Target, a UspA domain protein from Natrialbaceae: MHTALVVLTDETADERLLDAAKRYASGTDTELLVCRFIDRKEYQNDARNEARDGKQVKTIEMIEEEAEEEATAVADRAFADGDVSYTAIGAAGELPKKIIEVADERDCGHLFVSGRKRSPTGKALFGDIAQAVLLRFDGPVTVTTN

Starting design, a 63-residue minibinder: RRRRRYVIYIHMRRRRENEEREERNKTVVVINDDKEDAKELLKELKRELEKKGIKSRMRLVEE

Predicted structure:
């Protein structure tokens, strides 16, 4: 059994990314691990606003549970025809470091990540997260672009 | 008619700093649905990898 990580960031449903992962896993013993990653900076800003308003601050566990629900909804829709095996999780932390940590912890042999929509000056072809994953992961990486 | 995809297959080798030599082969697949955009992306990606000292072989395939 092989596990491949499908990286979901601030984008909702990247049709190309999910289709590429589906094609890769269909008819094989590959399990897709669909993970919605929440960057520390995003939830730190939310926590400051909530504290200022006198509200309860969400824990990391609550943020990851919400992210898992998002990943589940995305995966359920993308893989509805039942031709792939998948698991959905949520993870919060410092990106891109957290992406590599999850890949290592789950023994992932392949990563699927979405690239930038466009590169205005050609300096950052895949965006900071996709580029870092491409260079840091010790294994095959599929990057989808729009 | 089927939707066209343009896929860039990349085989990379890199050397670690402060080591005599270590090569790692890596396959990177990039998917794009516009042929001219895929050609430009291939050229830009090759240039960026060369800047980082990463040797690569690339193939553009229509699927």
């Amino acid at each position: 059994m092989h596990t491949a990580l499908v990286v979901l960031t601030d984008e909702t449903a990247d049709e190309r990314l999910l289709d590429a992962a589906k094609r890769y896993a269909s008819g094989t013993d590959t399990e897709l691990l669909v993970c919605r990653f929440i960057d520390r900076k995003e939830y730190q800003n939310d926590a400051r606003n909530e504290a200022r308003d006198g509200k309860q601050v969400k824990t990391i566990e609550m943020i990851e549970e919400e992210a898992e629900e998002e990943a589940t909804a995305v995966a359920d829709r993308a893989f509805a025809d039942g031709d792939v095996s998948y698991t959905a999780i949520g993870a919060a932390g410092e990106l891109p470091k957290k992406i590599i940590e999850v890949a290592d912890e789950r023994d992932c042999g392949h990563l699927f990540v979405s690239g930038r929509k466009r590169s205005p000056t050609g300096k950052a072809l895949f965006g900071d997260i996709a580029q870092a994953v491409l260079l840091r992961f010790d294994g095959p990486v599929t990057v989808t672009t729009n | 008619r089927r939707r066209r995809r343009y896929v860039i297959y990349i085989h990379m080798r890199r050397r670690r700093e402060n080591e005599e030599r270590e090569e790692r082969n890596k396959t990177v697949v990039v998917i794009n649905d516009d042929k001219e955009d895929a050609k430009e992306l291939l050229k830009e990606l090759k240039r960026e990898l060369e800047k980082k000292g990463i040797k690569s072989r690339m193939r553009l395939v229509e699927e």

The site comprised a target strand (Val141 to Thr145), the loop preceding it, a hydrophobic patch (Leu125, Phe126, Leu134 and Leu135) and a helix bearing Arg16 and Arg23. The starting binder paired its second strand with the target strand and laid its helix against the patch. Each variant was made by changing the incumbent, the best binder so far, and was compared with it. All structures and effects described here were predicted by a model, and none was checked by experiment.

The first variant combined K26Y and I31S in the second strand. Binder Lys26 had hydrogen-bonded to the backbone of target Leu134 and Phe137, while Ile31 had paired with target Val143 and Thr145 and rested against Thr144. The combination was predicted to be deleterious. Tyr26 kept only a contact with target Gly139, and Ser31 only a backbone hydrogen bond to Thr145. Losses at either position could have been responsible.

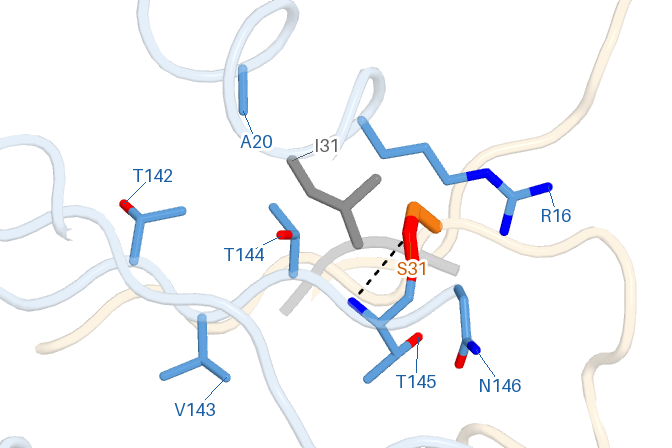
I31S near target Arg16, Ala20 and Thr142 to Asn146, with the old side chain gray, the new one orange and target residues blue. These views use one predicted model apiece and draw its polar contacts as dashes; the discussion ignores those that don't recur across predictions.

I31N alone placed an amide where isoleucine had lain against target Thr144. The modelled interface deteriorated. Asn31 preserved that contact and the strand pairing, although binder Asp33 stopped packing against target Arg16. A nonpolar side chain probably suited position 31 better, since partly burying an amide costs it favorable contacts with water.

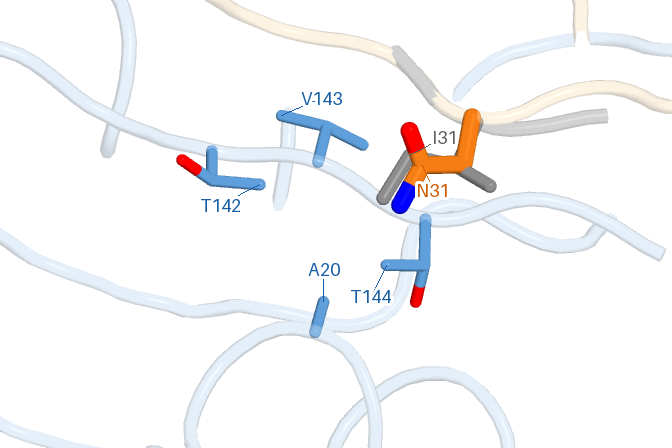
I31N beside target Ala20 and Thr142 to Thr144.

T27I and E48G altered a strand residue paired with target Val141 and a helix residue touching target Leu125. Together they were predicted to be neutral. The binder shifted, with Ile27 maintaining the backbone pairing and Gly48 only grazing target Gln131 and Leu135.

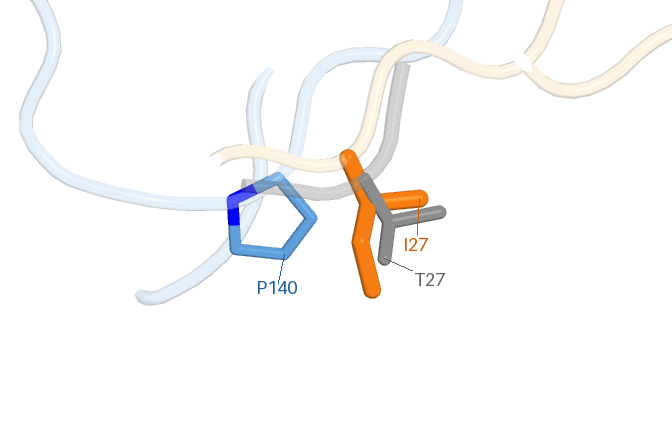
T27I next to target Pro140.

I31L exchanged the isoleucine over target Thr144 for its isomer. By the model, this variant was about as likely to bind as the incumbent. In a shifted pose, Leu31 contacted target Thr142 and Thr144 and paired with Val143, though no longer with Thr145. Retaining an aliphatic side chain may have made the change tolerable.

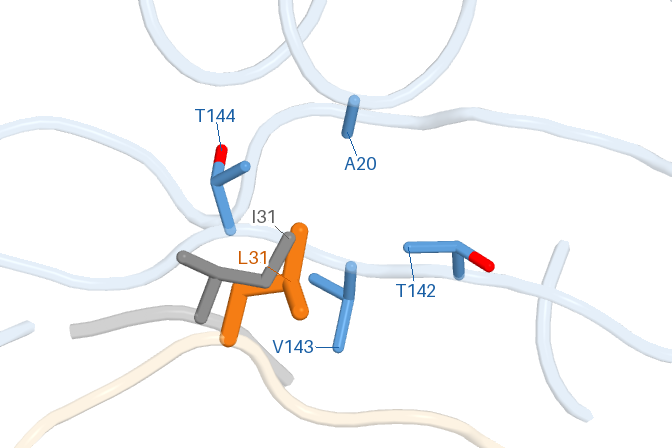
I31L among target Ala20, Thr142, Val143 and Thr144.

In the first strand, R5Y removed a positive charge lying close to target Arg23. Affinity was expected to stay about the same. Tyr5 found no steady partner, and any relief of repulsion apparently counted for little.

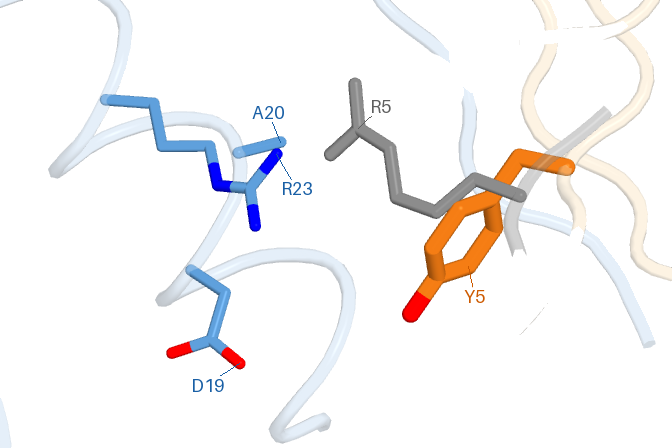
R5Y near target Asp19, Ala20 and Arg23.

L45N put a polar residue in place of a helix leucine that contacted target Leu125 and Phe126. The change was computed to be unfavorable. The model could not place this binder with confidence, so no contacts were available to explain the result.

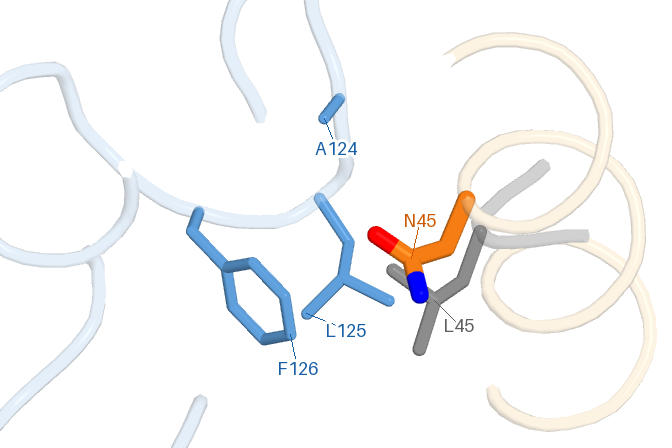
L45N with target Ala124, Leu125 and Phe126.

Farther along the helix, K52D reversed the charge of a residue leaning on target Leu135. The modelled interface neither improved nor deteriorated. Asp52 made no lasting target contact, suggesting that the lysine's packing was dispensable.

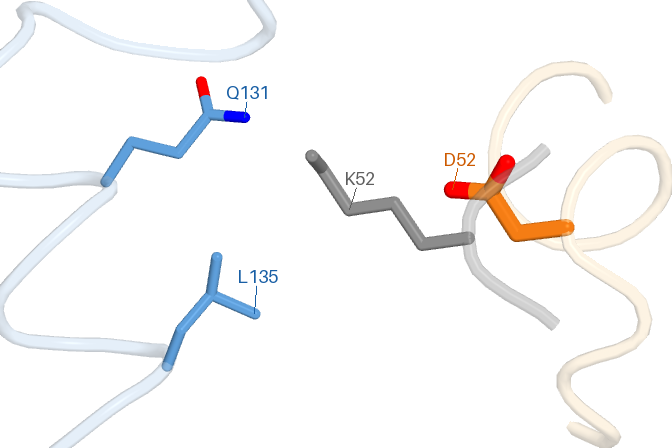
K52D near target Gln131 and Leu135.

I31L was then paired with D33Q. Binder Ile31 had touched target Thr144, and the loop residue Asp33 had formed a salt bridge with target Arg16. The predicted effect was neutral. The pose moved, Leu31 reached target Ala20, Thr142 and Thr144, and Gln33 merely brushed Thr145. Either the salt bridge contributed little or new packing offset its loss.

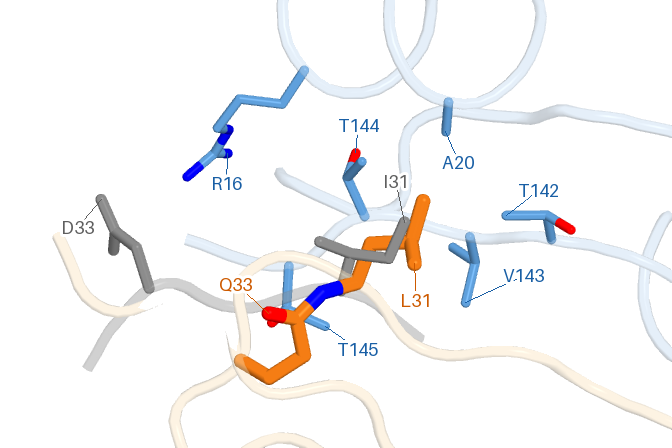
I31L and D33Q with target Arg16, Ala20 and Thr142 to Thr145.

R14V replaced a first-strand arginine that hydrogen-bonded to the backbone of target Leu135. It was predicted to be beneficial, and the variant became the incumbent. Val14 had no steady target contact, while binder Ile31 gained packing against target Thr142. The benefit may have been indirect, perhaps reflecting valine's preference for strands.

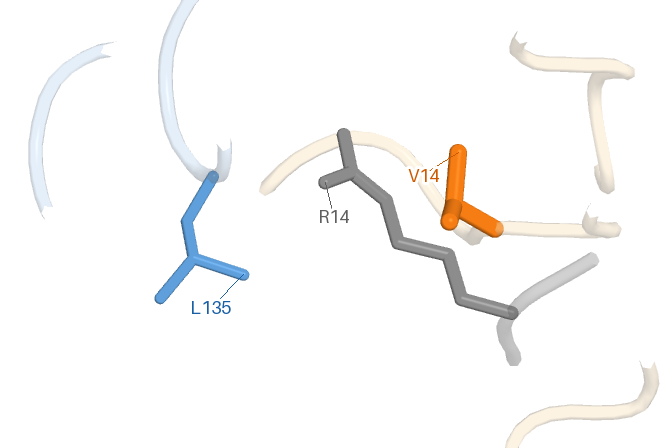
R14V near target Leu135.

Two conservative changes, R5K and V28I, affected strand residues lying near target Arg23 and against target Leu134, respectively. The model found binding no more or less likely. Lys5 still faced a like charge and Ile28 met the same leucine, leaving the chemistry much as before.

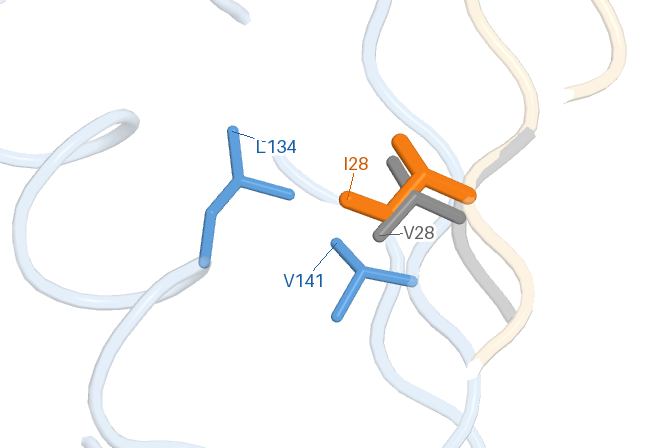
V28I beside target Leu134 and Val141.

R2L and K26Q came next. Binder Arg2, in a loop, had no steady partner, whereas Lys26 bonded to the backbone of target Leu134, Phe137 and Gly139. The pair was expected to enhance affinity and was carried forward. Gln26 kept those hydrogen bonds, Leu2 stayed free, and binder Arg24 gained bonds to the backbone of target Leu135 and Phe137, plus packing against Asp138. Removing a neighboring positive charge may have let Arg24 settle, but neither change was tested alone.

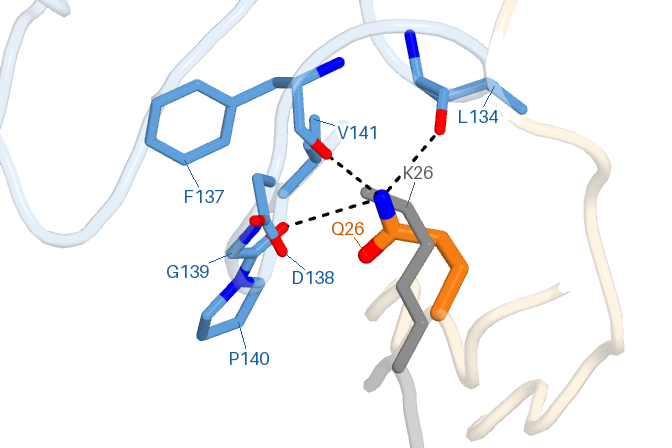
K26Q with target Leu134 and Phe137 to Val141.

R24H and N32H introduced histidines into the second strand. Binder Arg24 had engaged the backbone of target Leu135 and Phe137 and formed a salt bridge with Asp138, while Asn32 had bonded to target Thr145. By the model, the variant was less likely to bind. His32 kept its bond and added packing, but His24 lost all steady contacts, making position 24 the likelier cause.

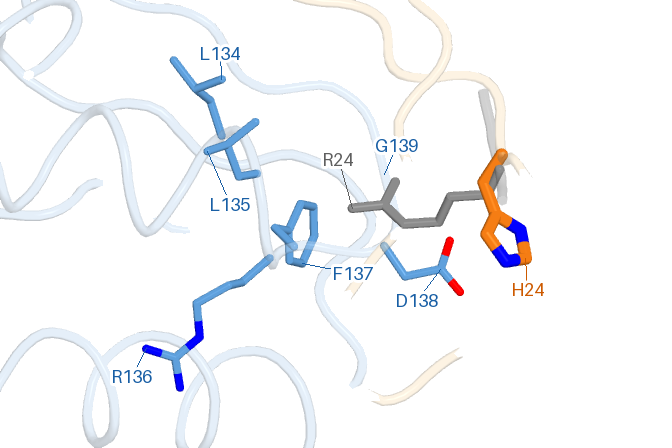
R24H alongside target Leu134 to Gly139.

L45N was tried again on the updated incumbent, where binder Leu45 still lay against target Leu125 and Phe126. This time it was computed to be neutral. Asn45 touched both residues, and binder Leu41 and Leu49 gained contacts with target Phe126 and Leu125, respectively. Neighboring leucines may have compensated in this background.

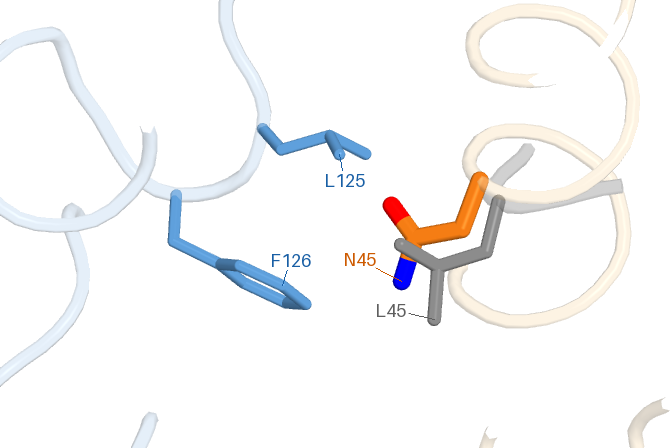
L45N against target Leu125 and Phe126.

E17T changed a loop residue that scarcely reached target Arg136, and the accompanying R24E reversed the charge facing target Asp138. The pair was expected to reduce affinity. Thr17 had no steady contact, while Glu24 lost the arginine's hydrogen bonds and brought a negative charge close to that aspartate. The latter effects plausibly dominated, although the changes were not separated.

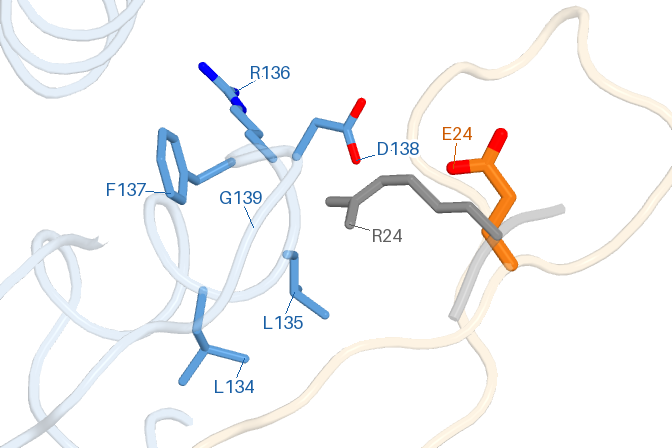
R24E near target Leu134 to Gly139, including Asp138.

V29S altered a strand residue that paired with target Val141 and Val143 and touched Thr142. The modelled interface improved, giving a new incumbent. Ser29 made the same contacts, so these did not explain the gain. In the helix, binder Leu41 met target Phe126, Lys52 reached target Leu125 and Gln131, and Leu45 left target Leu125, a rearrangement that may have contributed.

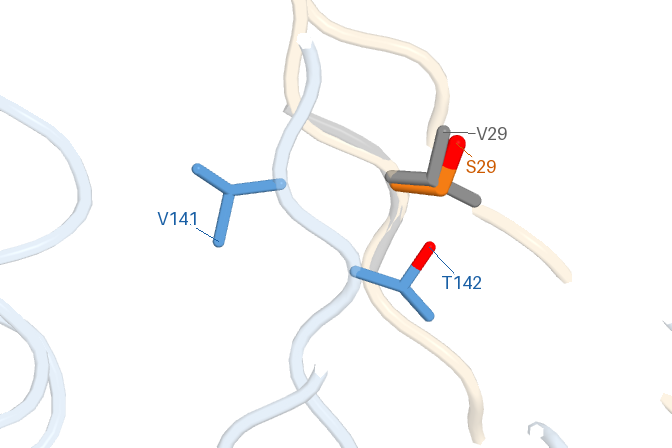
V29S beside target Val141 and Thr142.

E48H replaced the helix glutamate resting on target Leu125. No clear change in affinity was predicted. His48 kept that contact and hydrogen-bonded to target Gln131, while binder Lys52 lost both partners, so one set of interactions seemingly substituted for another.

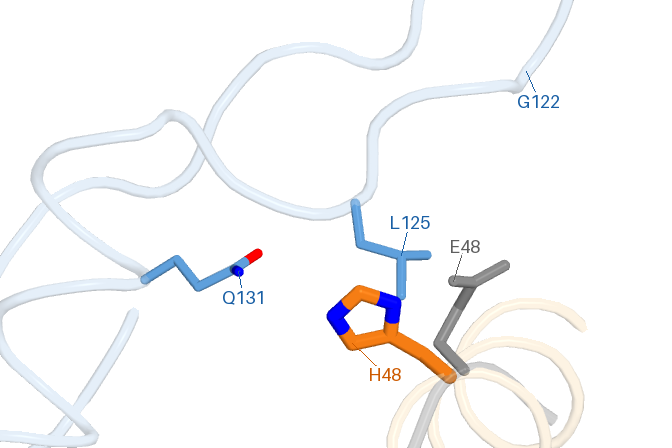
E48H with target Gly122, Leu125 and Gln131.

R24Y put an aromatic ring where arginine had bonded to the backbone of target Leu135 and Phe137 and lain against Asp138. This was predicted to be deleterious. Tyr24 retained only the bond to Leu135. As with histidine and glutamate, the replacement probably could not match arginine's reach and its ability to donate several hydrogen bonds.

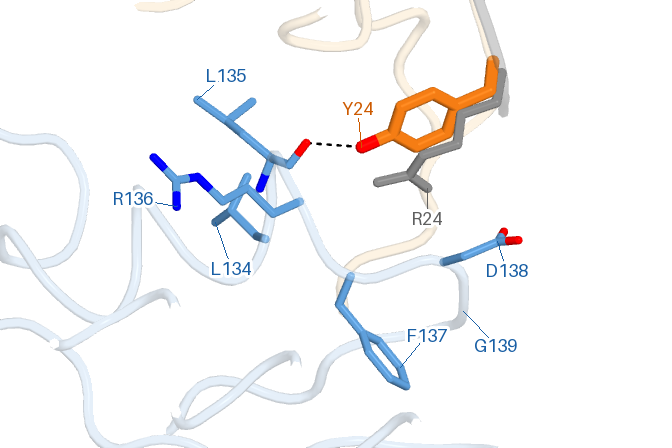
R24Y facing target Leu134 to Gly139.

T27Q lengthened a strand residue whose backbone paired with target Val141. The computed effect was neutral. Gln27 preserved the pairing and added contact with target Pro140, consistent with a position that worked mainly through its backbone.

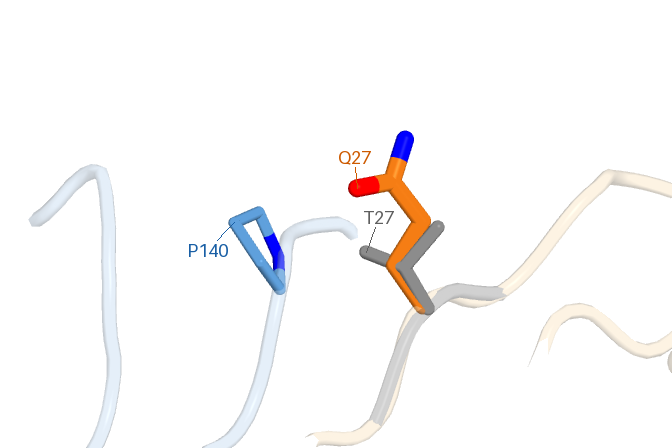
T27Q next to target Pro140.

D37Y replaced a helix aspartate that formed a salt bridge with target Lys117. The change was computed to be unfavorable. Tyr37 lay against target Arg118 instead, and binder Lys52 lost its contacts with target Leu125 and Gln131. The ring's packing apparently did not make up for the charge pair at this basic loop.

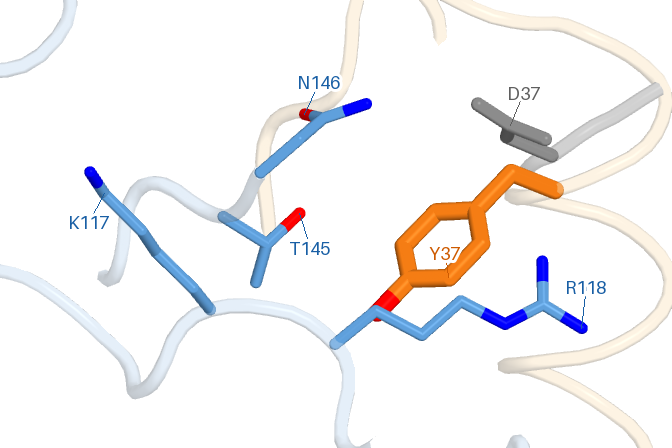
D37Y near target Lys117, Arg118, Thr145 and Asn146.

The best design overall carried R2L, R14V, K26Q and V29S. By the model, it was far more likely to bind than the starting design, and its interface was predicted with confidence.

Final sequence: RLRRRYVIYIHMRVRRENEEREERNQTVSVINDDKEDAKELLKELKRELEKKGIKSRMRLVEE

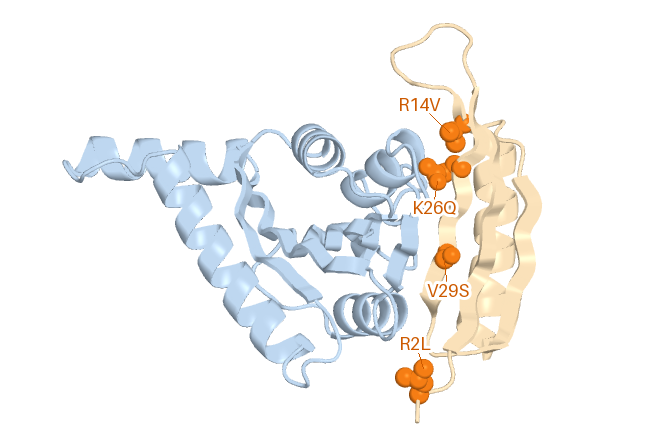
The final complex, with the target pale blue, the binder pale orange and side chains that differ from the start as orange spheres.

For this target, the predictions favored a binder strand that paired with target Val141, Val143 and Thr145 through positions 27, 29 and 31. Position 27 accepted varied side chains, serine was preferred to valine at 29, and 31 did best with isoleucine or leucine. The target backbone from Leu134 to Gly139 was best served by hydrogen-bond donors, namely binder Arg24 and Gln26, the latter assessed only together with Leu2. Valine was preferred to arginine at binder position 14, despite making no steady contact.

Around this strand, the favored design covered target Leu134 and Phe126 with nonpolar side chains (binder Met12, Val28, Val30, Leu41 and Leu45) and met target Lys117 with an acid at position 37. Binder positions 5, 48 and 52 tolerated the replacements tried. The predictions argued against replacing binder Arg24, placing a small polar residue at 31 or trading Asp37 for tyrosine, and they made asparagine at 45 a risk that depended on the rest of the sequence.